# Point mutations in a nanobody against a DUF4926 domain-containing protein

The target is a bacterial DUF4926 domain-containing protein, or possibly one domain of it. The site addressed by the binder, a nanobody (VHH), is a largely hydrophobic stretch of β-strand surface with adjoining loops.

Target sequence: MKPFDVVRITRLRDDRFALQKPDQLRHPAVGDIGAIVEAYTWPSQAFEVECVDPNSGATVWLEAMYPEELELVQSYS

Starting nanobody sequence: QLQLVESGGGLVQAGGSMRLSCAASRNLLAYIVGWHRQAPGKQRELVAKIRTTRTNYADSVKGRFTISRDNTKNTVYLQMNSLKVEDTAVYYCAAIDIYTLETYWGQGTQVTVSS

Predicted complex (target, then binder):
């Protein structure tokens, strides 16, 4: 998985979004589609993922996700 | 259906500059948009891509080419500076819908760099 890849959220490892961002109206949920914006290796492997509204293109959420929370849907080279 | 129309290609001297435009029939916010090129006898290659605030470039154009967009005009640009003869190719605009995964291509515009 790399930047610009399209991914699906398949699970959430913990409740970190609710605990860290309680004012955010919508958090990542299983079934969401997003695109990888950035890849991280420290402190552990993670991906910054953006979910947008399919009609407006507005950002719904932008969060760091773990590899085990994601499934590759499409790679864009 | 999304329609893409490239413009701005033509003949330019080596060391020169040129700007390509890719006009879309609707907003591109839920798309990954890229410029690809195909030189004679070569495979089509990605040159640059953009989504929201993120851009990425092929190593061969990094520092010389800039991809940008104007959301009020539904248009994506490729600014090409310090052009080289090896930049000669047909340039294609492409957009991938991140939800349907359908890819849309423009017709291509020829860029010819003369020495």
């Amino acid at each position: 998985m790399k930047p610009f890849d399209v991914v699906r959220i398949t699970r959430l490892r913990d409740d970190r979004f609710a605990l860290q961002k309680p004012d955010q109206l919508r958090h990542p949920a299983v079934g969401d589609i997003g695109a990888i914006v950035e890849a991280y290796t420290w402190p552990s492997q993670a991906f910054e993922v953006e979910c947008v509204d399919p009609n407006s293109g507005a950002t719904v959420w932008l969060e760091a996700m773990y590899p085990e929370e994601l499934e590759l849907v499409q790679s864009y080279s | 259906q999304l329609q893409l129309v490239e413009s701005g290609g033509g003949l330019v001297q080596a060391g020169g500059s040129m700007r390509l435009s890719c006009a879309a029939s609707r907003n591109l916010l839920a798309y990954i948009v890229g410029w690809h090129r195909q030189a004679p006898g070569k495979q089509r290659e990605l040159v640059a891509k953009i989504r929201t605030t993120r851009t990425n470039y092929a190593d061969s154009v990094k520092g010389r080419f800039t991809i940008s967009r104007d959301n009020t005009k539904n248009t994506v640009y490729l600014q090409m500076n310090s052009l080289k003869v090896e930049d000669t190719a047909v340039y294609y605009c492409a957009a991938i819908d991140i939800y349907t995964l359908e890819t849309y291509w423009g017709q291509g515009t020829q860029v010819t760099v003369s020495s």

All structures and outcomes here are computed predictions, and none has been measured in a laboratory. Residues are numbered sequentially along each chain, without an antibody numbering scheme.

In the starting model, CDR1 reaches the target loop spanning Pro54 to Gly57, CDR2 lies over target Phe4, Ala35 and Val37, and CDR3 extends from target Ile33 to Val6 and Tyr76. Each round makes one mutation in the incumbent, the best design so far, and is judged against it.

## 1. p.Ala30Phe

The CDR1 mutation p.Ala30Phe is predicted to impair binding. Binder Ala30 rests its methyl group against target Pro54, whereas the phenylalanine variant cannot be placed on the target with confidence. There are thus no new contacts to inspect, but the ring may need more room than this position offers. Alanine stays.

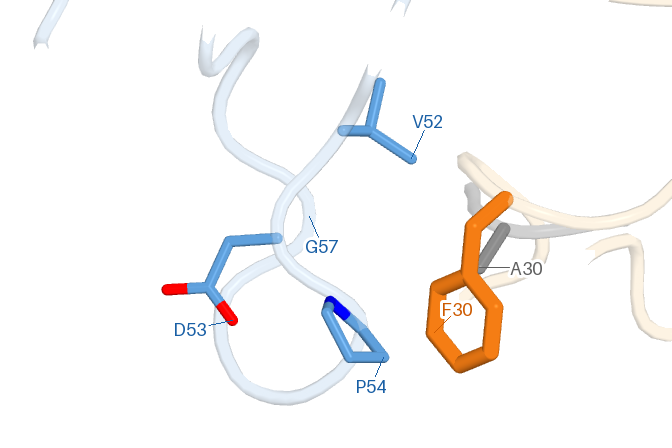
Close-up of p.Ala30Phe, with the old side chain in gray, the new one in orange, and target Val52, Asp53, Pro54 and Gly57 in blue. Only one of the repeated predictions is pictured each time, with dashes for its possible hydrogen bonds; the text follows the consensus of the predictions, so the two can differ.

## 2. p.Asn56Tyr

With p.Asn56Tyr in CDR2, predicted affinity is essentially unchanged. Tyrosine lies against target Phe4 as asparagine does, and binder Arg54 picks up a contact with target Pro3. The ring appears to fit without offering an advantage over the amide, and the mutation is not carried forward.

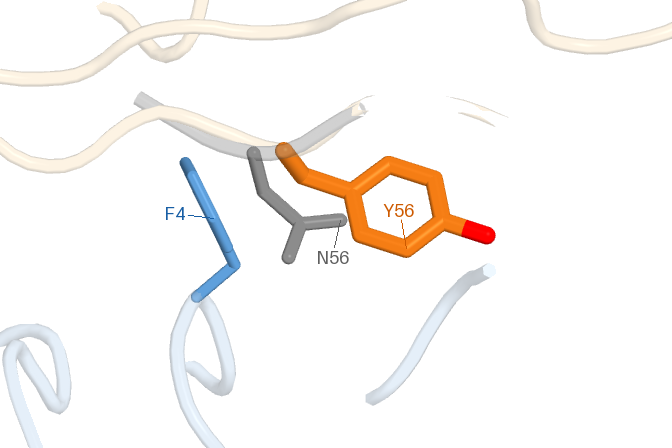
The p.Asn56Tyr mutation is shown beside target Phe4.

## 3. p.Asn56Ile

At the same position, p.Asn56Ile is predicted to diminish binding. Asparagine contacts target Phe4, but isoleucine yields no reliable model of the complex. Because the larger tyrosine is tolerated, size alone is an unlikely cause; branching near the backbone or the lack of a polar group is more plausible. Asparagine is retained.

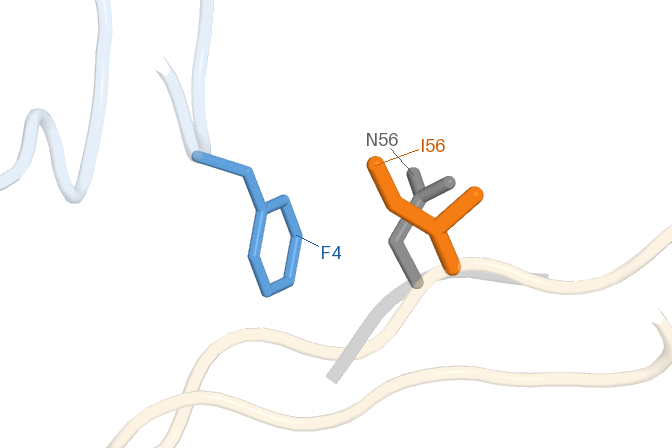
Target Phe4 is drawn with p.Asn56Ile.

## 4. p.Arg54Glu

The charge reversal p.Arg54Glu in CDR2 leaves predicted affinity about level. Glutamate keeps arginine's contact with target Val37 and adds target Phe4, while binder Leu101 loses touch with target Val6. Since opposite charges fare alike, the sign of the charge probably matters little here. The incumbent stands.

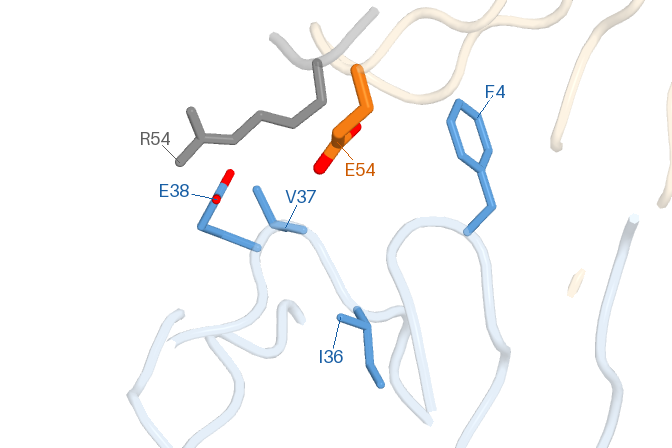
Close-up of p.Arg54Glu with target Phe4, Ile36, Val37 and Glu38.

## 5. p.Lys49Tyr

After p.Lys49Tyr in CDR2, the modelled interface deteriorates. Binder Lys49 lies against target Phe4 and Tyr76 and hydrogen-bonds to the backbone of the latter. With tyrosine, the nanobody's placement becomes uncertain. A rigid ring may be unable to follow the flexible lysine between these aromatic residues, and lysine is kept.

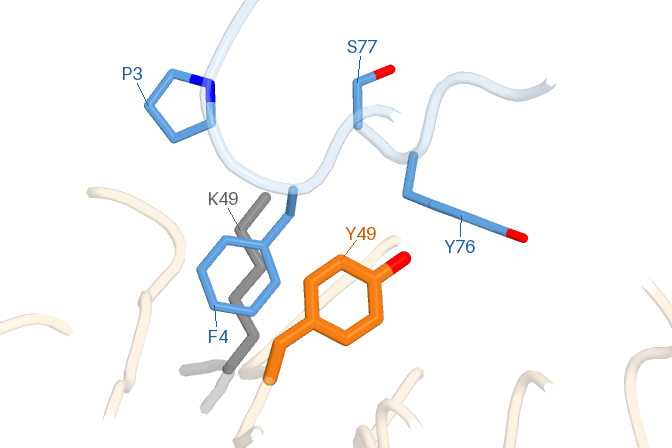
The p.Lys49Tyr mutation is shown among target Pro3, Phe4, Tyr76 and Ser77.

## 6. p.Leu29Phe

The CDR1 mutation p.Leu29Phe is predicted to boost binding greatly. Leucine contacts only target Gly57, whereas phenylalanine extends along target Asn55, Ser56 and Gly57. A flat ring probably suits this loop, where small side chains leave the backbone accessible.

Elsewhere, target Tyr76 gains a hydrogen bond with the backbone of binder Gly34 and packing from binder His36 and Leu46. Binder Tyr99 and Leu101 lose packing against target Val52 and Val6, respectively. Part of the benefit may therefore come from a resettling of the whole interface. This variant becomes the incumbent.

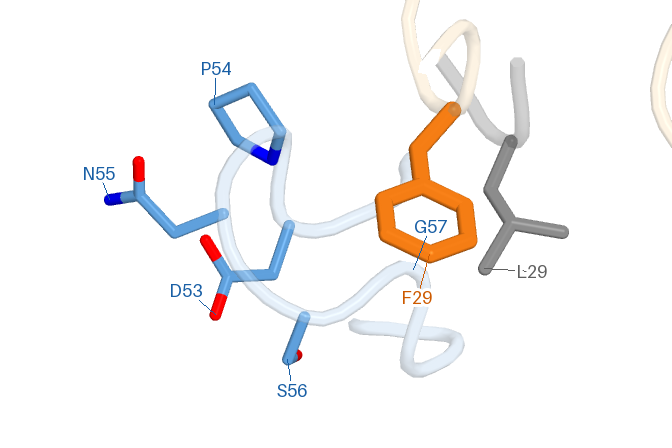
Close-up of p.Leu29Phe with the target residues from Asp53 to Gly57.

## 7. p.Ala95Ile

With p.Ala95Ile in CDR3, predicted affinity decreases sharply. Both side chains only graze target Tyr76, so direct contacts do not explain the drop. Binder Phe29 loses its contact with target Asn55, which hints that the added bulk disturbs the nanobody's own loop arrangement. The mutation is discarded.

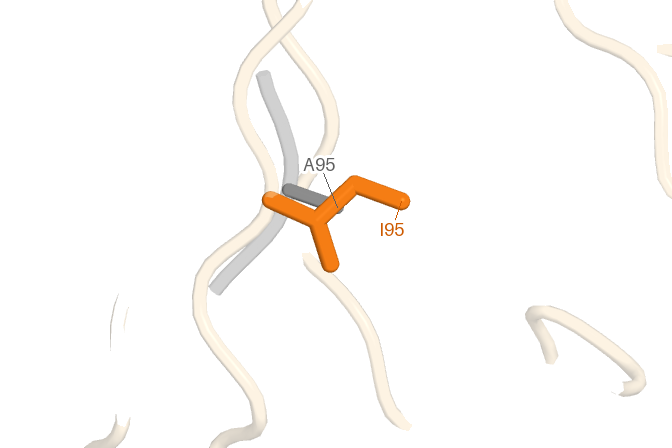
Close-up of p.Ala95Ile, with no target residue near enough to be drawn.

## 8. p.Tyr99Lys

Further along CDR3, p.Tyr99Lys is predicted to impair binding. Tyrosine sits against target Ile33 and Pro54 and forms a hydrogen bond with the backbone of target Val52. Lysine makes only glancing contact with the first two and lacks the bond. Its slender, charged side chain seems a poor cover for this nonpolar patch, and tyrosine remains.

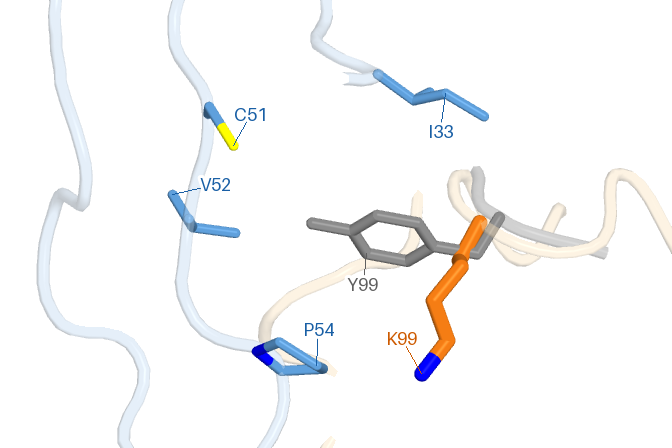
Target Ile33, Cys51, Val52 and Pro54 are drawn with p.Tyr99Lys.

## 9. p.Arg54Tyr

After p.Arg54Tyr in CDR2, the modelled interface improves. In the current incumbent, arginine contacts target Pro3, Phe4 and Val37, hydrogen-bonds to the Val37 backbone and forms a salt bridge with target Glu38. Tyrosine retains only the packing against target Phe4 and Val37. Together with the neutral glutamate result, this suggests that an aromatic face on these hydrophobic residues is worth more than charge pairing. The mutation joins p.Leu29Phe in the incumbent.

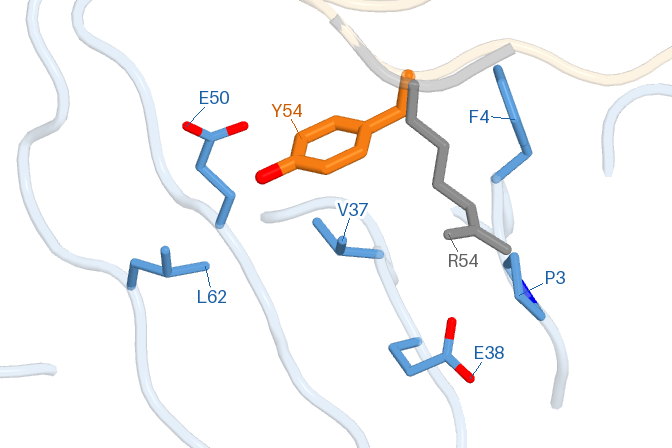
The p.Arg54Tyr mutation is shown with target Pro3, Phe4, Val37, Glu38, Glu50 and Leu62.

## 10. p.Leu101Val

The CDR3 mutation p.Leu101Val makes little difference to predicted binding. Leucine touches target Val73 and Gln74, while the shorter valine reaches only Gln74; binder Phe29 also slips off target Pro54. These lost contacts appear to contribute little, and the incumbent keeps leucine.

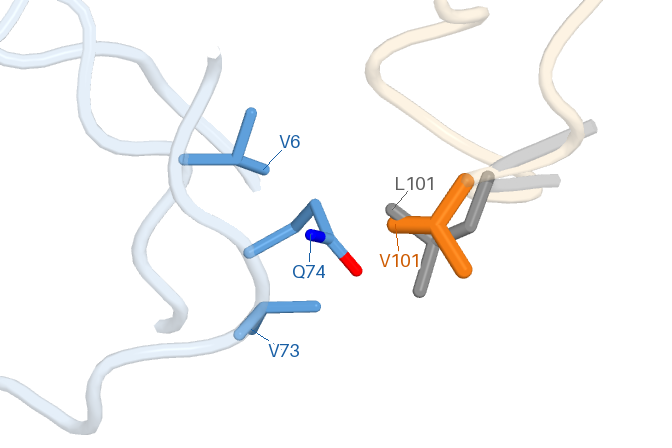
Close-up of p.Leu101Val with target Val6, Val73 and Gln74.

## 11. p.Arg51Phe

With p.Arg51Phe in CDR2, predicted affinity increases substantially. Arginine lies on target Phe4 and Ala35 and pairs with the charge of target Glu50. Phenylalanine gives up that salt bridge, keeps the packing and extends it to target Val37 and Val52. This hydrophobic cluster probably favors a ring that can be buried without the cost of stripping water from a charge.

Binder Thr52 also gains packing against target Glu50, as does binder Ile98 against target Gly34. Binder Phe29, Leu46 and Tyr54 lose contact with target Pro54, Ser77 and Phe4, respectively. The mutation is carried forward.

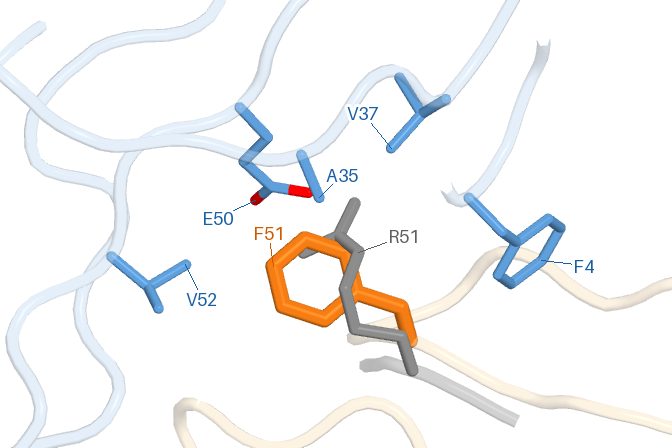
Target Phe4, Ala35, Val37, Glu50 and Val52 are drawn with p.Arg51Phe.

## 12. p.Tyr99Phe

In CDR3, p.Tyr99Phe leaves the modelled interface about as good as before. Phenylalanine preserves the packing against target Ile33 and Pro54 but lacks the hydrogen bond to the backbone of target Val52. Set beside the lysine result, this suggests that the ring matters more than the hydroxyl. Tyrosine stays in the incumbent.

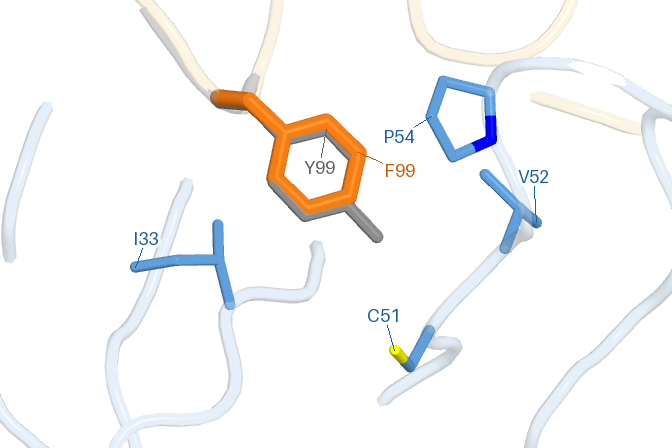
Close-up of p.Tyr99Phe with target Ile33, Cys51, Val52 and Pro54.

## 13. p.Ile96Thr

With p.Ile96Thr in CDR3, predicted affinity holds steady. Isoleucine contacts target Gln74 and Tyr76, whereas threonine keeps only Tyr76, and binder Leu101 takes up contact with target Gln74. That exchange may compensate for the smaller, more polar side chain. The mutation is not adopted.

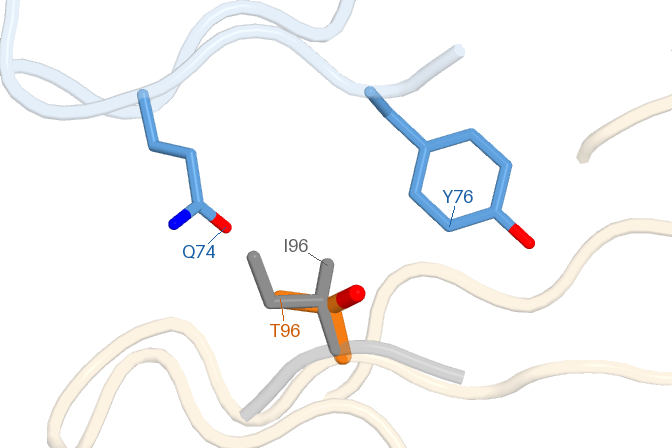
The p.Ile96Thr mutation is shown beside target Gln74 and Tyr76.

## 14. p.Leu28Ile

The CDR1 mutation p.Leu28Ile has no clear effect on predicted binding. Neither side chain makes a consistent contact with the target, and a swap between similar hydrophobic residues presumably leaves the loop much as it is. The incumbent is unchanged.

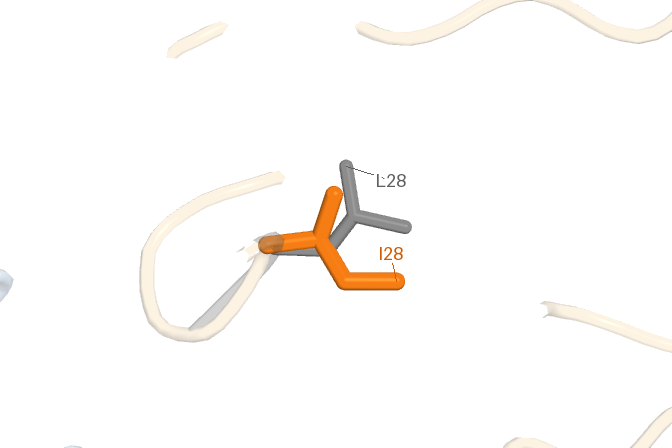
The p.Leu28Ile mutation is shown with no target residue in drawing range.

## 15. p.Thr52Arg

After p.Thr52Arg in CDR2, predicted affinity remains about the same. Threonine both touches and hydrogen-bonds to target Glu50. Arginine keeps the packing, forms a salt bridge with that glutamate, reaches target Val52 and hydrogen-bonds to the backbone of target Gly57. However, binder Phe51 loses its contact with target Val52. That loss, with the cost of ordering a long side chain, may cancel the gains. Threonine is kept.

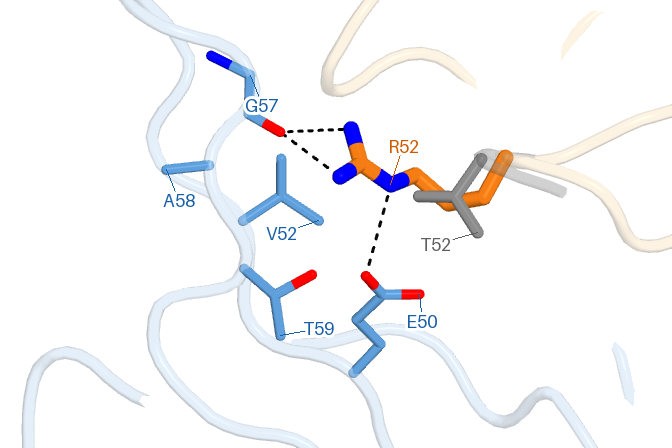
Close-up of p.Thr52Arg with target Glu50, Val52, Gly57, Ala58 and Thr59.

## 16. p.Thr55Arg

Also in CDR2, p.Thr55Arg is predicted to neither improve nor impair binding appreciably. Threonine and arginine each merely brush target Phe4, so the added length and charge probably face solvent. The incumbent carries on without the mutation.

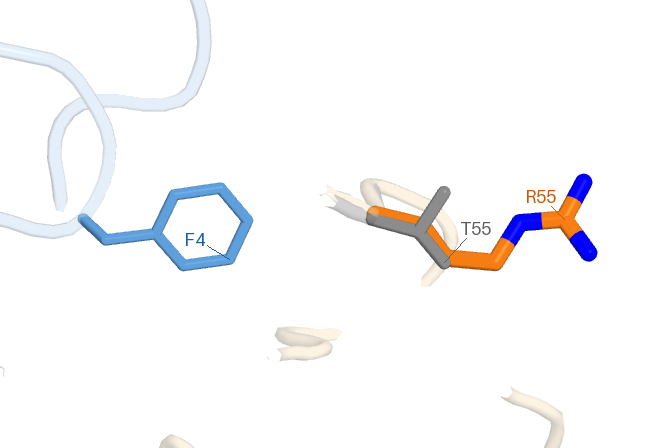
Target Phe4 is drawn with p.Thr55Arg.

## 17. p.Thr52Ser

The CDR2 mutation p.Thr52Ser leaves predicted affinity much as it is. Serine preserves the hydrogen bond to target Glu50 but loses threonine's packing against it, so the methyl group seems dispensable. Every residue tried here makes a polar contact with that glutamate, which leaves the need for one untested. Threonine again stays.

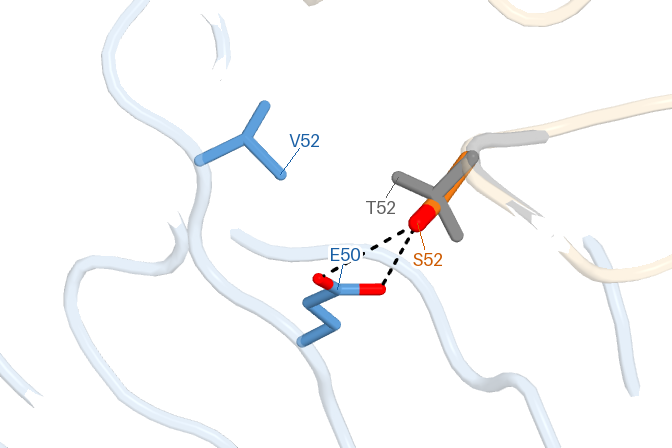
The p.Thr52Ser mutation is shown beside target Glu50 and Val52.

## 18. p.Phe51Leu

With p.Phe51Leu in CDR2, the modelled interface deteriorates. Phenylalanine spans target Phe4, Ala35, Val37 and Val52, while leucine reaches only Phe4. Binder Ile98 also loses target Gly34, although binder Leu101 gains target Gln74. Hydrophobicity alone appears insufficient, and the breadth of the ring is probably what covers this cluster. Phenylalanine is retained.

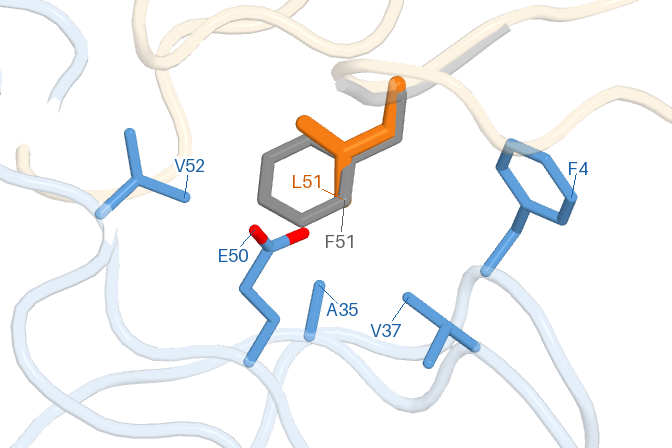
Close-up of p.Phe51Leu with target Phe4, Ala35, Val37, Glu50 and Val52.

## 19. p.Ala30Leu

In CDR1, p.Ala30Leu is predicted to diminish binding. Leucine touches target Pro54 just as alanine does and finds no new partner, while binder Ile98 loses contact with target Gly34. As with phenylalanine at this position, crowding against the target loop is a plausible cause. The incumbent keeps alanine.

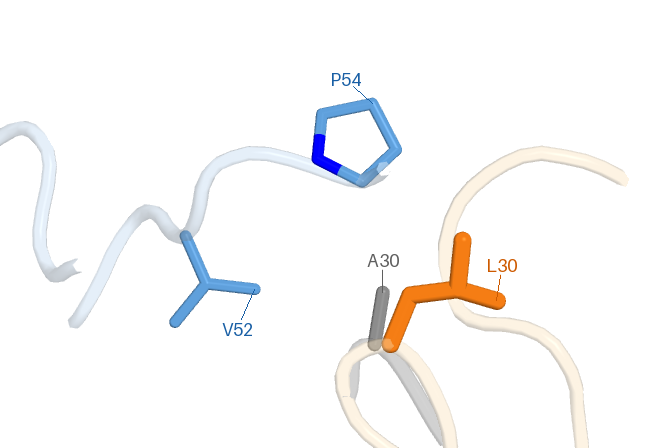
Target Val52 and Pro54 are drawn with p.Ala30Leu.

## Final design and target preferences

The best design is the incumbent from round 11, carrying p.Leu29Phe, p.Arg51Phe and p.Arg54Tyr. It is predicted to bind far better than the starting nanobody, and its interface is modelled with confidence.

Final nanobody sequence: QLQLVESGGGLVQAGGSMRLSCAASRNLFAYIVGWHRQAPGKQRELVAKIFTTYTNYADSVKGRFTISRDNTKNTVYLQMNSLKVEDTAVYYCAAIDIYTLETYWGQGTQVTVSS

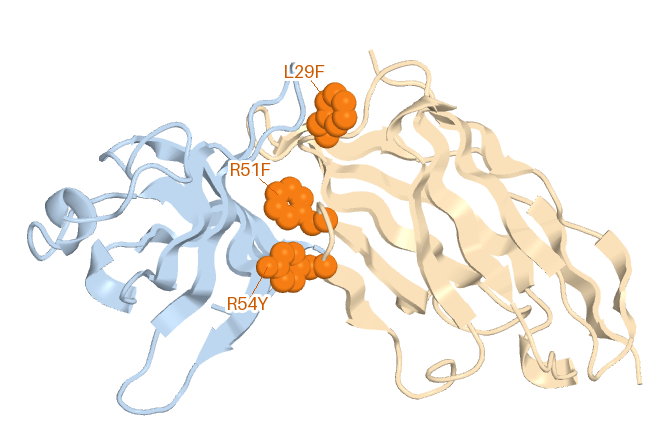
The whole final complex is shown with the target in pale blue, the binder in pale orange and the side chains that differ from the start as orange spheres.

The predictions favor aromatic side chains over the target's nonpolar strands and neighboring loop. The largest gains come from binder Phe29, along target Asn55 to Gly57, and binder Phe51, across target Phe4, Ala35, Val37 and Val52. Tyrosine is favored at binder position 54, against target Val37, and either tyrosine or phenylalanine serves at binder position 99, against target Ile33 and Pro54. At binder positions 51 and 54, a ring outranks an arginine even though a salt bridge is lost.

Target Tyr76 is another focus of the modelled interface, surrounded by binder Ile32, His36, Leu46, Lys49 and Ile96 and hydrogen-bonded to binder His36 and the backbones of binder Gly34 and Ala94. Of these positions, only 49 and 96 are tested: lysine is preferred to tyrosine at the first, and threonine is tolerated at the second. Binder positions 28, 52, 55 and 101 also accept the substitutions tried, without predicted gain.

On the binder, the predictions argue against bulk in place of Ala30 or Ala95, isoleucine at 56, tyrosine at 49, and trading the ring for leucine at 51 or lysine at 99. They favor broad rings where there is open target surface to cover, and small residues where the fit already appears close.